The target is a DNA-binding XRE family transcriptional regulator from Hungatella.

Target sequence: MKKATFGGRVQERREELHYTQEALAEVLGLSYNFIVALEGDRKKPSIQTFTKLINVLDVSADWLLGIEPSEHRKEREERFKYIDEKIGDLSITAQDRILTVVETMINYETRMDAKRQEK

Starting nanobody, numbered sequentially along the chain: DVQLVESGGGLVQAGGSLRLSCAASGFTLSSYNMYWGRQAPGKGREWVSGIYRIEGLTAYASSVKGRFTISRDNAKNTLYLQMNNLKPEDTALYYCARLAGGSYGKGPLYWGQGTQVTVSS

Modelled complex:
């Protein structure tokens, strides 16, 4: 398993999405041999190819590059993902009410933070 | 809520055609990468065809290229798979899948319950 390398993460995600290497090459407009070399860490993608990779594999750029966010940021992102899913289950009217309350709280906290910085 | 409901499967003779539908609700289908996958008895899931947000890119597994066509109807929020010249080896449970897109990490894969396609000789 190659989770620790760029090619290893490409392979891991490709298999999770049920692509063969040939299928991934087809989707990206690349040769089969390039995909094999990419997953084996023998070649690196151009910026254009990298951009296609993150879209096609449905991963964040930092995940594919192996850049871990801080634990605080990871926790926050997990919470927002959960909230987004639960809000989506509600009526449009309920969603609007919740977002309005959140925006009000954000405005209040922004003002409080600005006051601390002035001191 | 996100829902994907496949339909259009059935029993068909080899050489025949079927059109599968995947009705999406809870999201706008054209805003996401979508694909069709299949799972034959006793085998793992296999990607069959995808339609991607990047420039309307479509792609096909080599085993179905030239015989299957993926498309979408944005007005009906529905994904299609036109299957022509069907072969017994195409027998499988067919499902549509949505790639989530999102925050840090790997997006979850959403899929429906599937629709059975059985191709007789």

All structures and binding effects described here are computed, and none is measured.

The first variant changes the binder's Tyr52 to Asn in CDR2 and Ala100 to Tyr in CDR3, and is predicted to be damaging. In the starting baseline, Tyr52 hydrogen-bonds to target Tyr19 and rests on Val27 and Val56, while the backbone of binder Ala100 bonds to target Asp58. The variant cannot be placed reliably on the target, and neither replacement can be blamed alone.

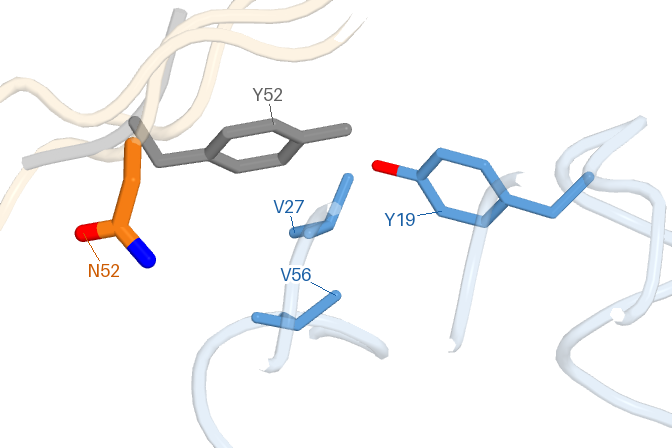
Tyr52 to Asn, with the old side chain gray, the new one orange, and target Tyr19, Val27 and Val56 blue. In every panel, a dashed line is a polar contact in that particular model; the text goes by what most predictions agree on, which may be fewer bonds.

Ile54 to Tyr in CDR2, with Ser103 to Phe in CDR3, is predicted to be tolerated, with no clear change. Tyr54 keeps the contacts with target Lys52 and Asn55 and adds Thr51. Where Ser103 only grazes the surface, Phe103 lies against target Glu77, Phe80, Lys81 and Asp84. The extra contact brings no evident benefit, and the baseline stays.

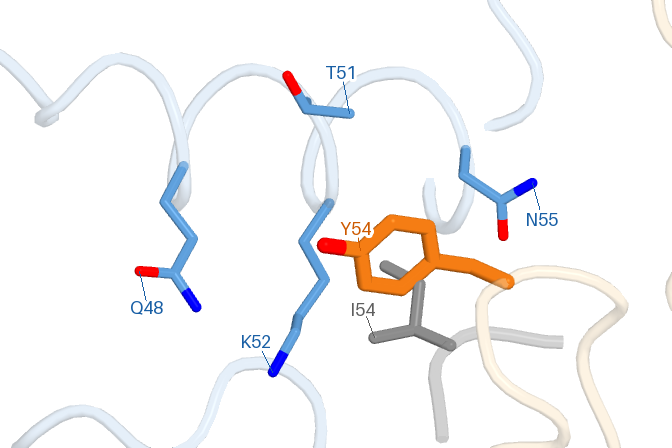
Ile54 to Tyr beside target Gln48, Thr51, Lys52 and Asn55.

Changing Leu99 to Tyr in CDR3 is predicted to be damaging. The leucine sits against target Asp58. The larger ring may be hard to accommodate, but the variant yields no trustworthy binding arrangement in which to check this.

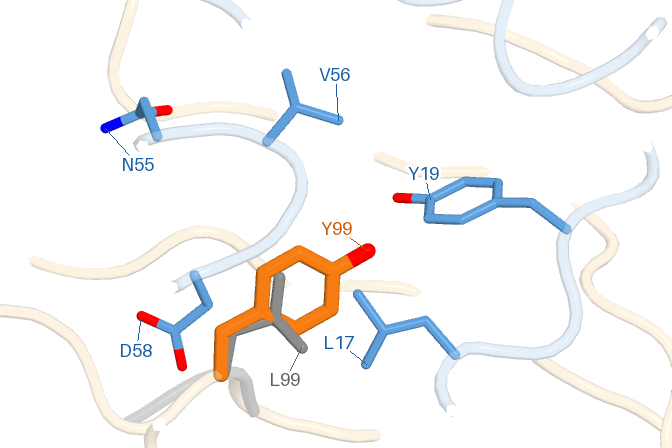
Leu99 to Tyr, laid onto the earlier design's pose, near target Leu17, Tyr19 and Asp58.

Leu29 to Ile in CDR1 and Gly102 to Pro in CDR3 are together predicted to be advantageous, and both enter the baseline. Position 29 makes no lasting target contact with either residue. Pro102, unlike the glycine, settles against target Asp58 and Val59, and binder Tyr104 gains contact with target Lys74. Proline restricts backbone motion and may steady the loop, although this pair does not separate the two effects.

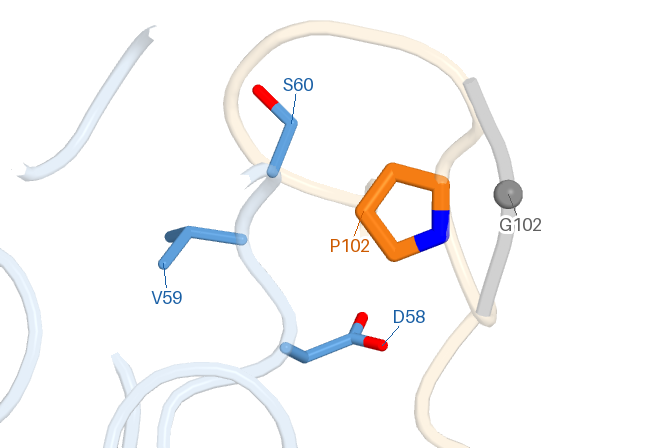
Gly102 to Pro beside target Asp58, Val59 and Ser60.

On this baseline, Leu99 to Tyr is again predicted to be damaging. The tyrosine retains the leucine's contacts with target Leu17 and Asp58 and adds a hydrogen bond to target Tyr19, so the contacts do not explain the result.

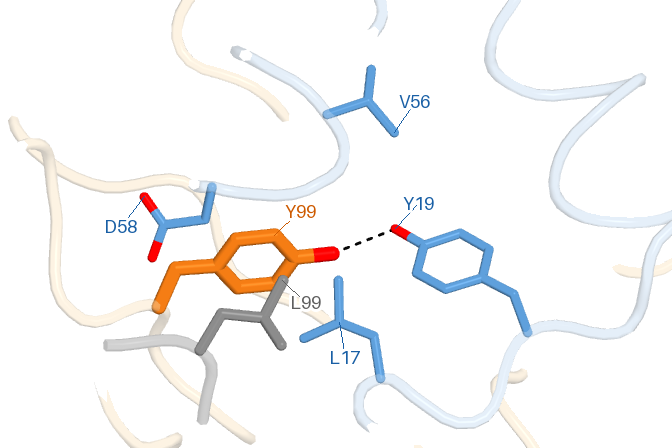
Leu99 to Tyr among target Leu17, Tyr19, Val56 and Asp58.

For Lys106 to Arg in CDR3, the predicted effect is damaging. Both residues form salt bridges with target Glu12 and Glu16 and lie against Arg13 and Trp63, but arginine loses target Val59. New contacts elsewhere in the loop, with target Lys81 and Glu68, do not compensate. Since the charge is unchanged, the slimmer shape of lysine probably matters.

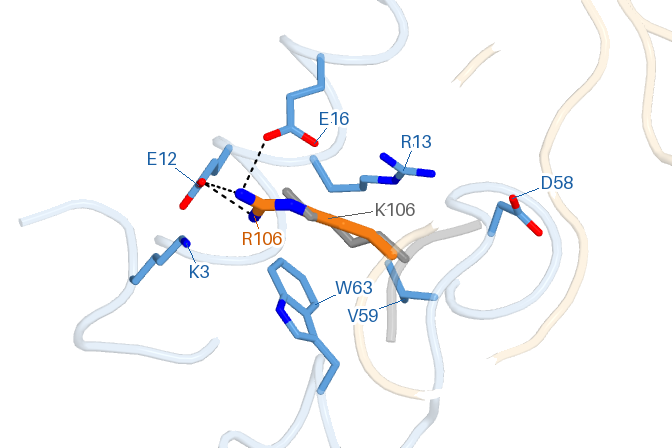
Lys106 to Arg among target Glu12, Arg13, Glu16, Val59 and Trp63.

A variant combining Pro102 to Tyr and Lys106 to Asn is predicted to be damaging. Tyr102 only brushes target Asp58 and Val59. The short, neutral Asn106 touches target Arg13 and hydrogen-bonds to Glu16, but forms no salt bridges. Backbone pairings of binder Gly105 with target Ser60 and binder Gly107 with target Asp58 also disappear, suggesting a wider loosening of CDR3.

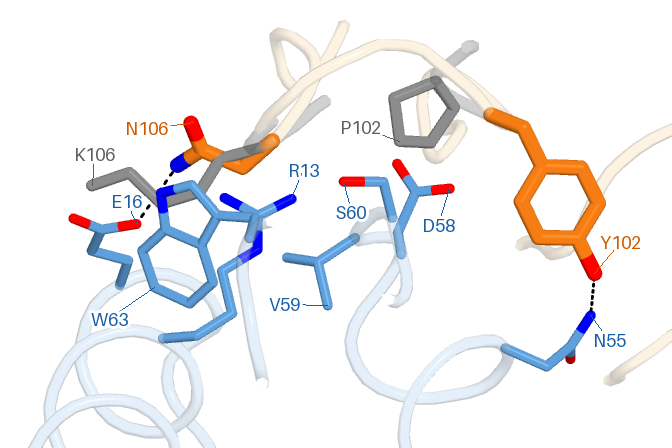
Lys106 to Asn and Pro102 to Tyr near target Arg13, Glu16, Asp58 and Val59.

Ala100 to His with Gly105 to Ser, both in CDR3, gives a damaging prediction. His100 keeps the backbone bond to target Asp58. Ser105 touches target Trp63 and still pairs with the backbone of target Ser60, but loses the bond to its side chain. Binder Tyr104 gains a backbone bond to target Ser60 and leaves Pro69, while binder Pro102 leaves target Asp58 and Val59. Either replacement could be reshaping the loop.

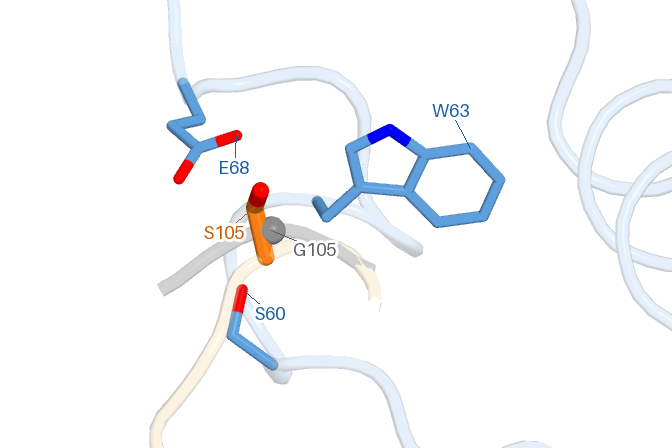
Gly105 to Ser beside target Ser60, Trp63 and Glu68.

Replacing Tyr52 with Met and Gly105 with Glu is predicted to be severely damaging. In the baseline, Tyr52 bonds to target Tyr19 and touches Val27, and the binder's Gly105 backbone bonds to target Ser60. No dependable pose emerges for the variant. Losing the phenol ring and adding a charged side chain at a glycine are both plausible causes.

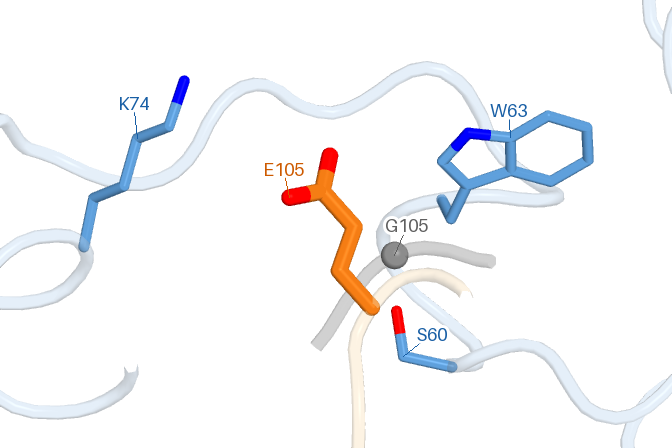
Gly105 to Glu with target Ser60, Trp63 and Lys74.

Tyr104 to Asn, in CDR3, is predicted to be damaging. The baseline tyrosine hydrogen-bonds to target Glu68 and lies against Pro69 and Lys74, whereas asparagine makes only glancing contact. It appears too short to cover this patch.

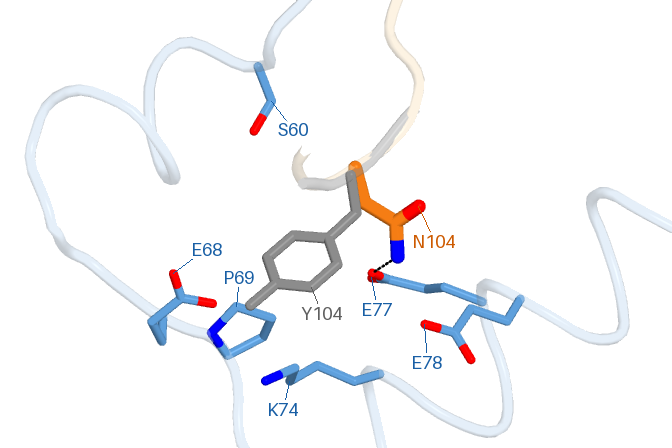
Tyr104 to Asn near target Glu68, Pro69, Lys74 and Glu77.

Ala100 to Ser is predicted to be advantageous and joins the baseline. Both residues bond to target Asp58 through their backbone, so the contacts offer no explanation for the gain. A small polar side chain may simply suit the surroundings of an aspartate.

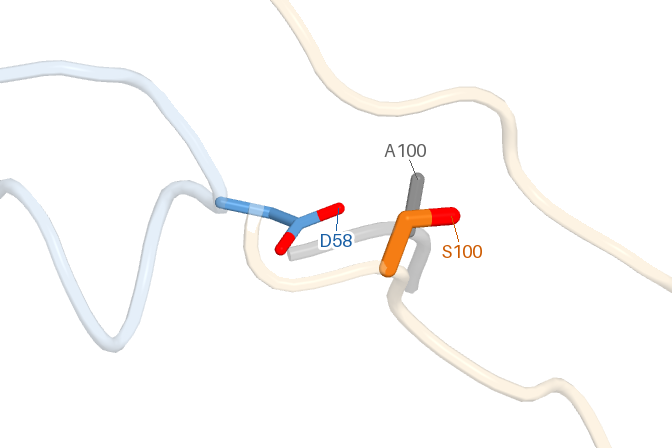
Ala100 to Ser beside target Asp58.

With Leu99 to Tyr and Gly101 to His in CDR3, the predicted effect is severely damaging. Tyr99 stays on target Leu17 and bonds to its backbone and to His18, but leaves Asp58. His101 trades the glycine's backbone bond to target Asp58 for bonds to target Ser60 and contact with Val59 and Trp63. The binder sits differently, so these interactions belong to another arrangement and do not simply add to the old one.

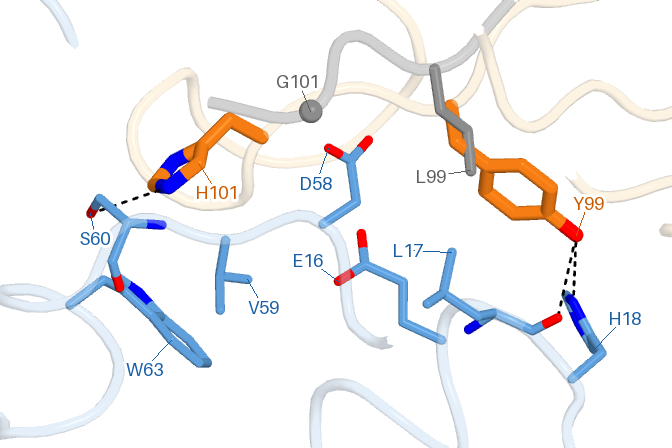
Leu99 to Tyr and Gly101 to His, with the old binder laid onto the new pose, near target Leu17, His18, Asp58 and Ser60.

Pairing Leu99 to Tyr with Tyr104 to Trp is predicted to be damaging. Tyr99 bonds to target Tyr19 and the Val56 backbone but loses Leu17. Trp104 keeps target Pro69 and exchanges Asp62 and Glu77 for Lys74, while binder Ser100 gains a bond to target Asp58. Because Tyr99 is unfavorable by itself, the effect of the tryptophan remains unclear.

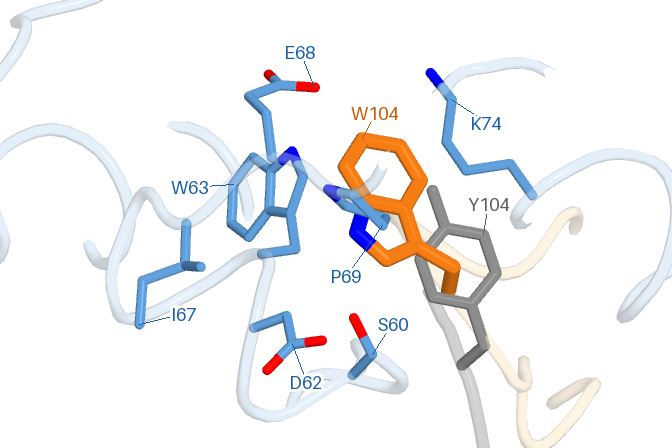
Tyr104 to Trp near target Asp62, Trp63, Pro69 and Lys74.

In CDR2, Ile54 to Pro is predicted to be advantageous, and it is carried forward. The isoleucine touches target Asn55, whereas proline has no persistent target contact. The backbone of neighboring binder Arg53, however, now hydrogen-bonds to target Asn55. Proline probably acts indirectly, favoring a loop shape that presents this backbone to the target.

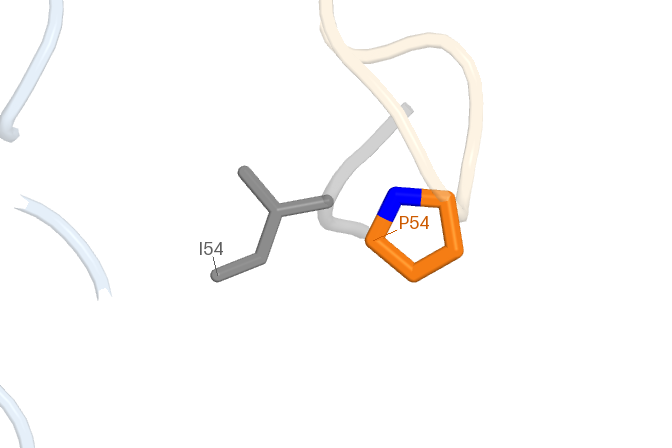
Ile54 to Pro, with the old binder laid onto the new pose and no target residue close enough to draw.

Returning Pro102 to Gly is predicted to be damaging. Packing against target Asp58 and Val59 gives way to new hydrogen bonds to Asp58, from binder Ser100 and the Gly102 backbone. This single replacement shows that the proline contributes in its own right, presumably through packing, rigidity or both.

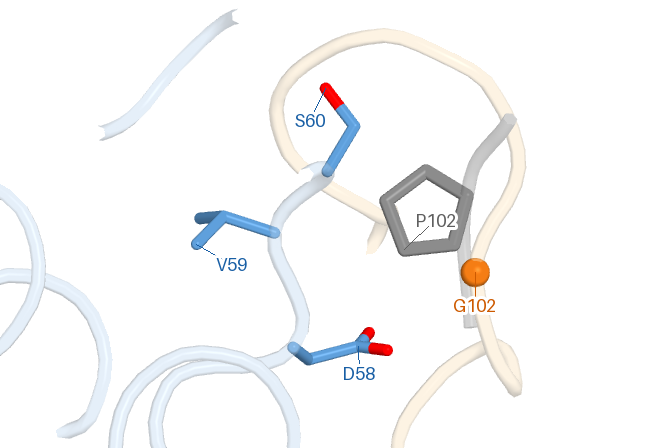
Pro102 to Gly beside target Asp58, Val59 and Ser60.

Made alone, Tyr52 to Met is predicted to be severely damaging. Methionine still reaches target Val27 but loses Val56 and the hydrogen bond to Tyr19. A new contact between binder Tyr104 and target Trp63 does not offset this. Hydrophobic character alone seems insufficient at position 52.

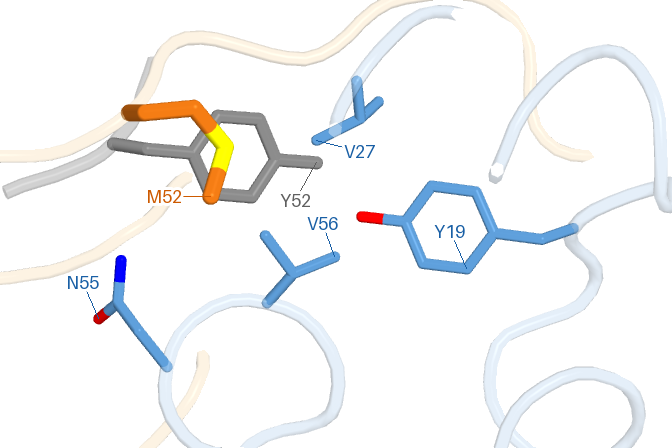
Tyr52 to Met among target Tyr19, Val27, Asn55 and Val56.

The prediction for Tyr52 to Asp is also severely damaging. Aspartate holds none of the tyrosine's contacts, and binder Arg53 loses its bond to target Asn55. A short, charged side chain is probably a poor match for the target's valines, which tyrosine covers with its ring while also offering a hydrogen bond.

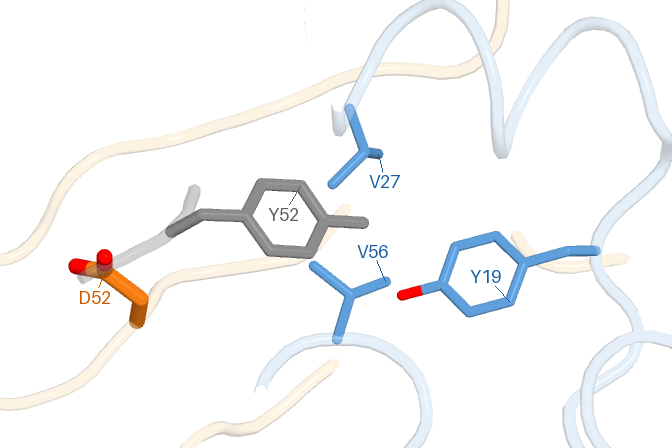
Tyr52 to Asp near target Tyr19, Val27 and Val56.

Leu99 to Ile is predicted to be severely damaging. Isoleucine keeps target Asp58 but loses Leu17, while binder Tyr104 gains target Trp63. The two side chains are the same size, but isoleucine branches closer to the backbone. Since tyrosine is unfavorable even when it reaches target Leu17, the site appears to depend on leucine's particular shape.

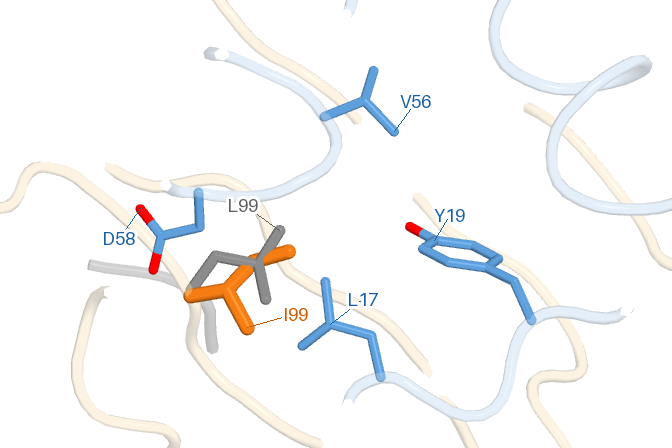
Leu99 to Ile among target Leu17, Tyr19, Val56 and Asp58.

Tyr52 to Met together with Gly105 to Ser is predicted to be severely damaging. Met52 again retains only target Val27. Ser105 keeps the backbone pairing with target Ser60 but loses the bond to its side chain, and binder Pro102 leaves target Asp58 and Val59. Both Ser105 variants show these losses, which hints that serine distorts the loop, though Met52 alone is enough for an outcome this poor.

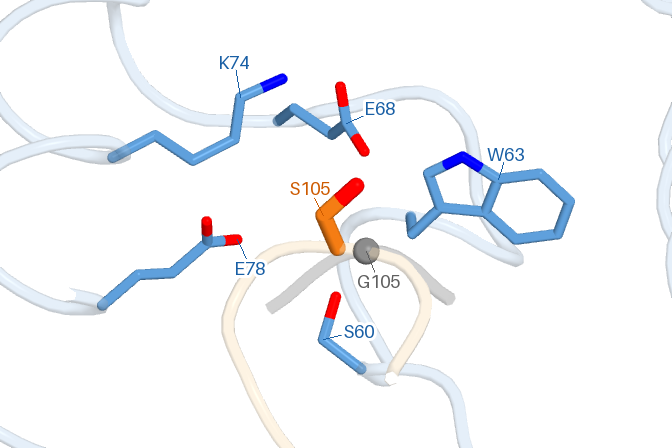
Gly105 to Ser near target Ser60, Trp63, Glu68 and Lys74.

The best design overall carries Leu29 to Ile, Ile54 to Pro, Ala100 to Ser and Gly102 to Pro. Together they are predicted to be strongly advantageous over the start, and the interface is modelled with confidence.

Final sequence: DVQLVESGGGLVQAGGSLRLSCAASGFTISSYNMYWGRQAPGKGREWVSGIYRPEGLTAYASSVKGRFTISRDNAKNTLYLQMNNLKPEDTALYYCARLSGPSYGKGPLYWGQGTQVTVSS

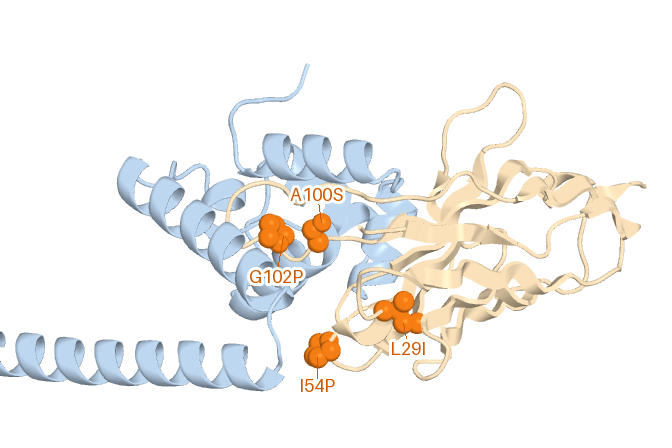
The whole final complex, with the target pale blue, the binder pale orange, and side chains that differ from the start as orange spheres.

Against this target, the predictions favor a CDR3 whose backbone, at binder positions 100, 101, 105 and 107, hydrogen-bonds to target Asp58 and Ser60. They favor serine at 100, and the best design keeps glycine at the other three, although replacements at 101 and 105 occur only in pairs and 107 is untested. Prolines at binder positions 54 and 102 are also favored, probably because they shape the loops.

Four binder side chains stand out. The predictions prefer tyrosine at 52, bonding to target Tyr19 and covering Val27 and Val56, and leucine at 99, fitting against target Leu17 and Asp58. At 104 they prefer a tyrosine ring reaching target Pro69 and Lys74, and at 106 a lysine pairing with target Glu12 and Glu16 while lying along Val59 and Trp63. Binder Asn33, Tyr35, Trp47 and Lys65 supply further modelled contacts that no variant probes.

The predictions disfavor losing the ring at 52 or 104, enlarging or rebranching 99, and exchanging lysine for arginine at 106. Extra contacts and chemical similarity are both unreliable guides here, and the favored designs keep these anchors intact while adjusting the loops around them.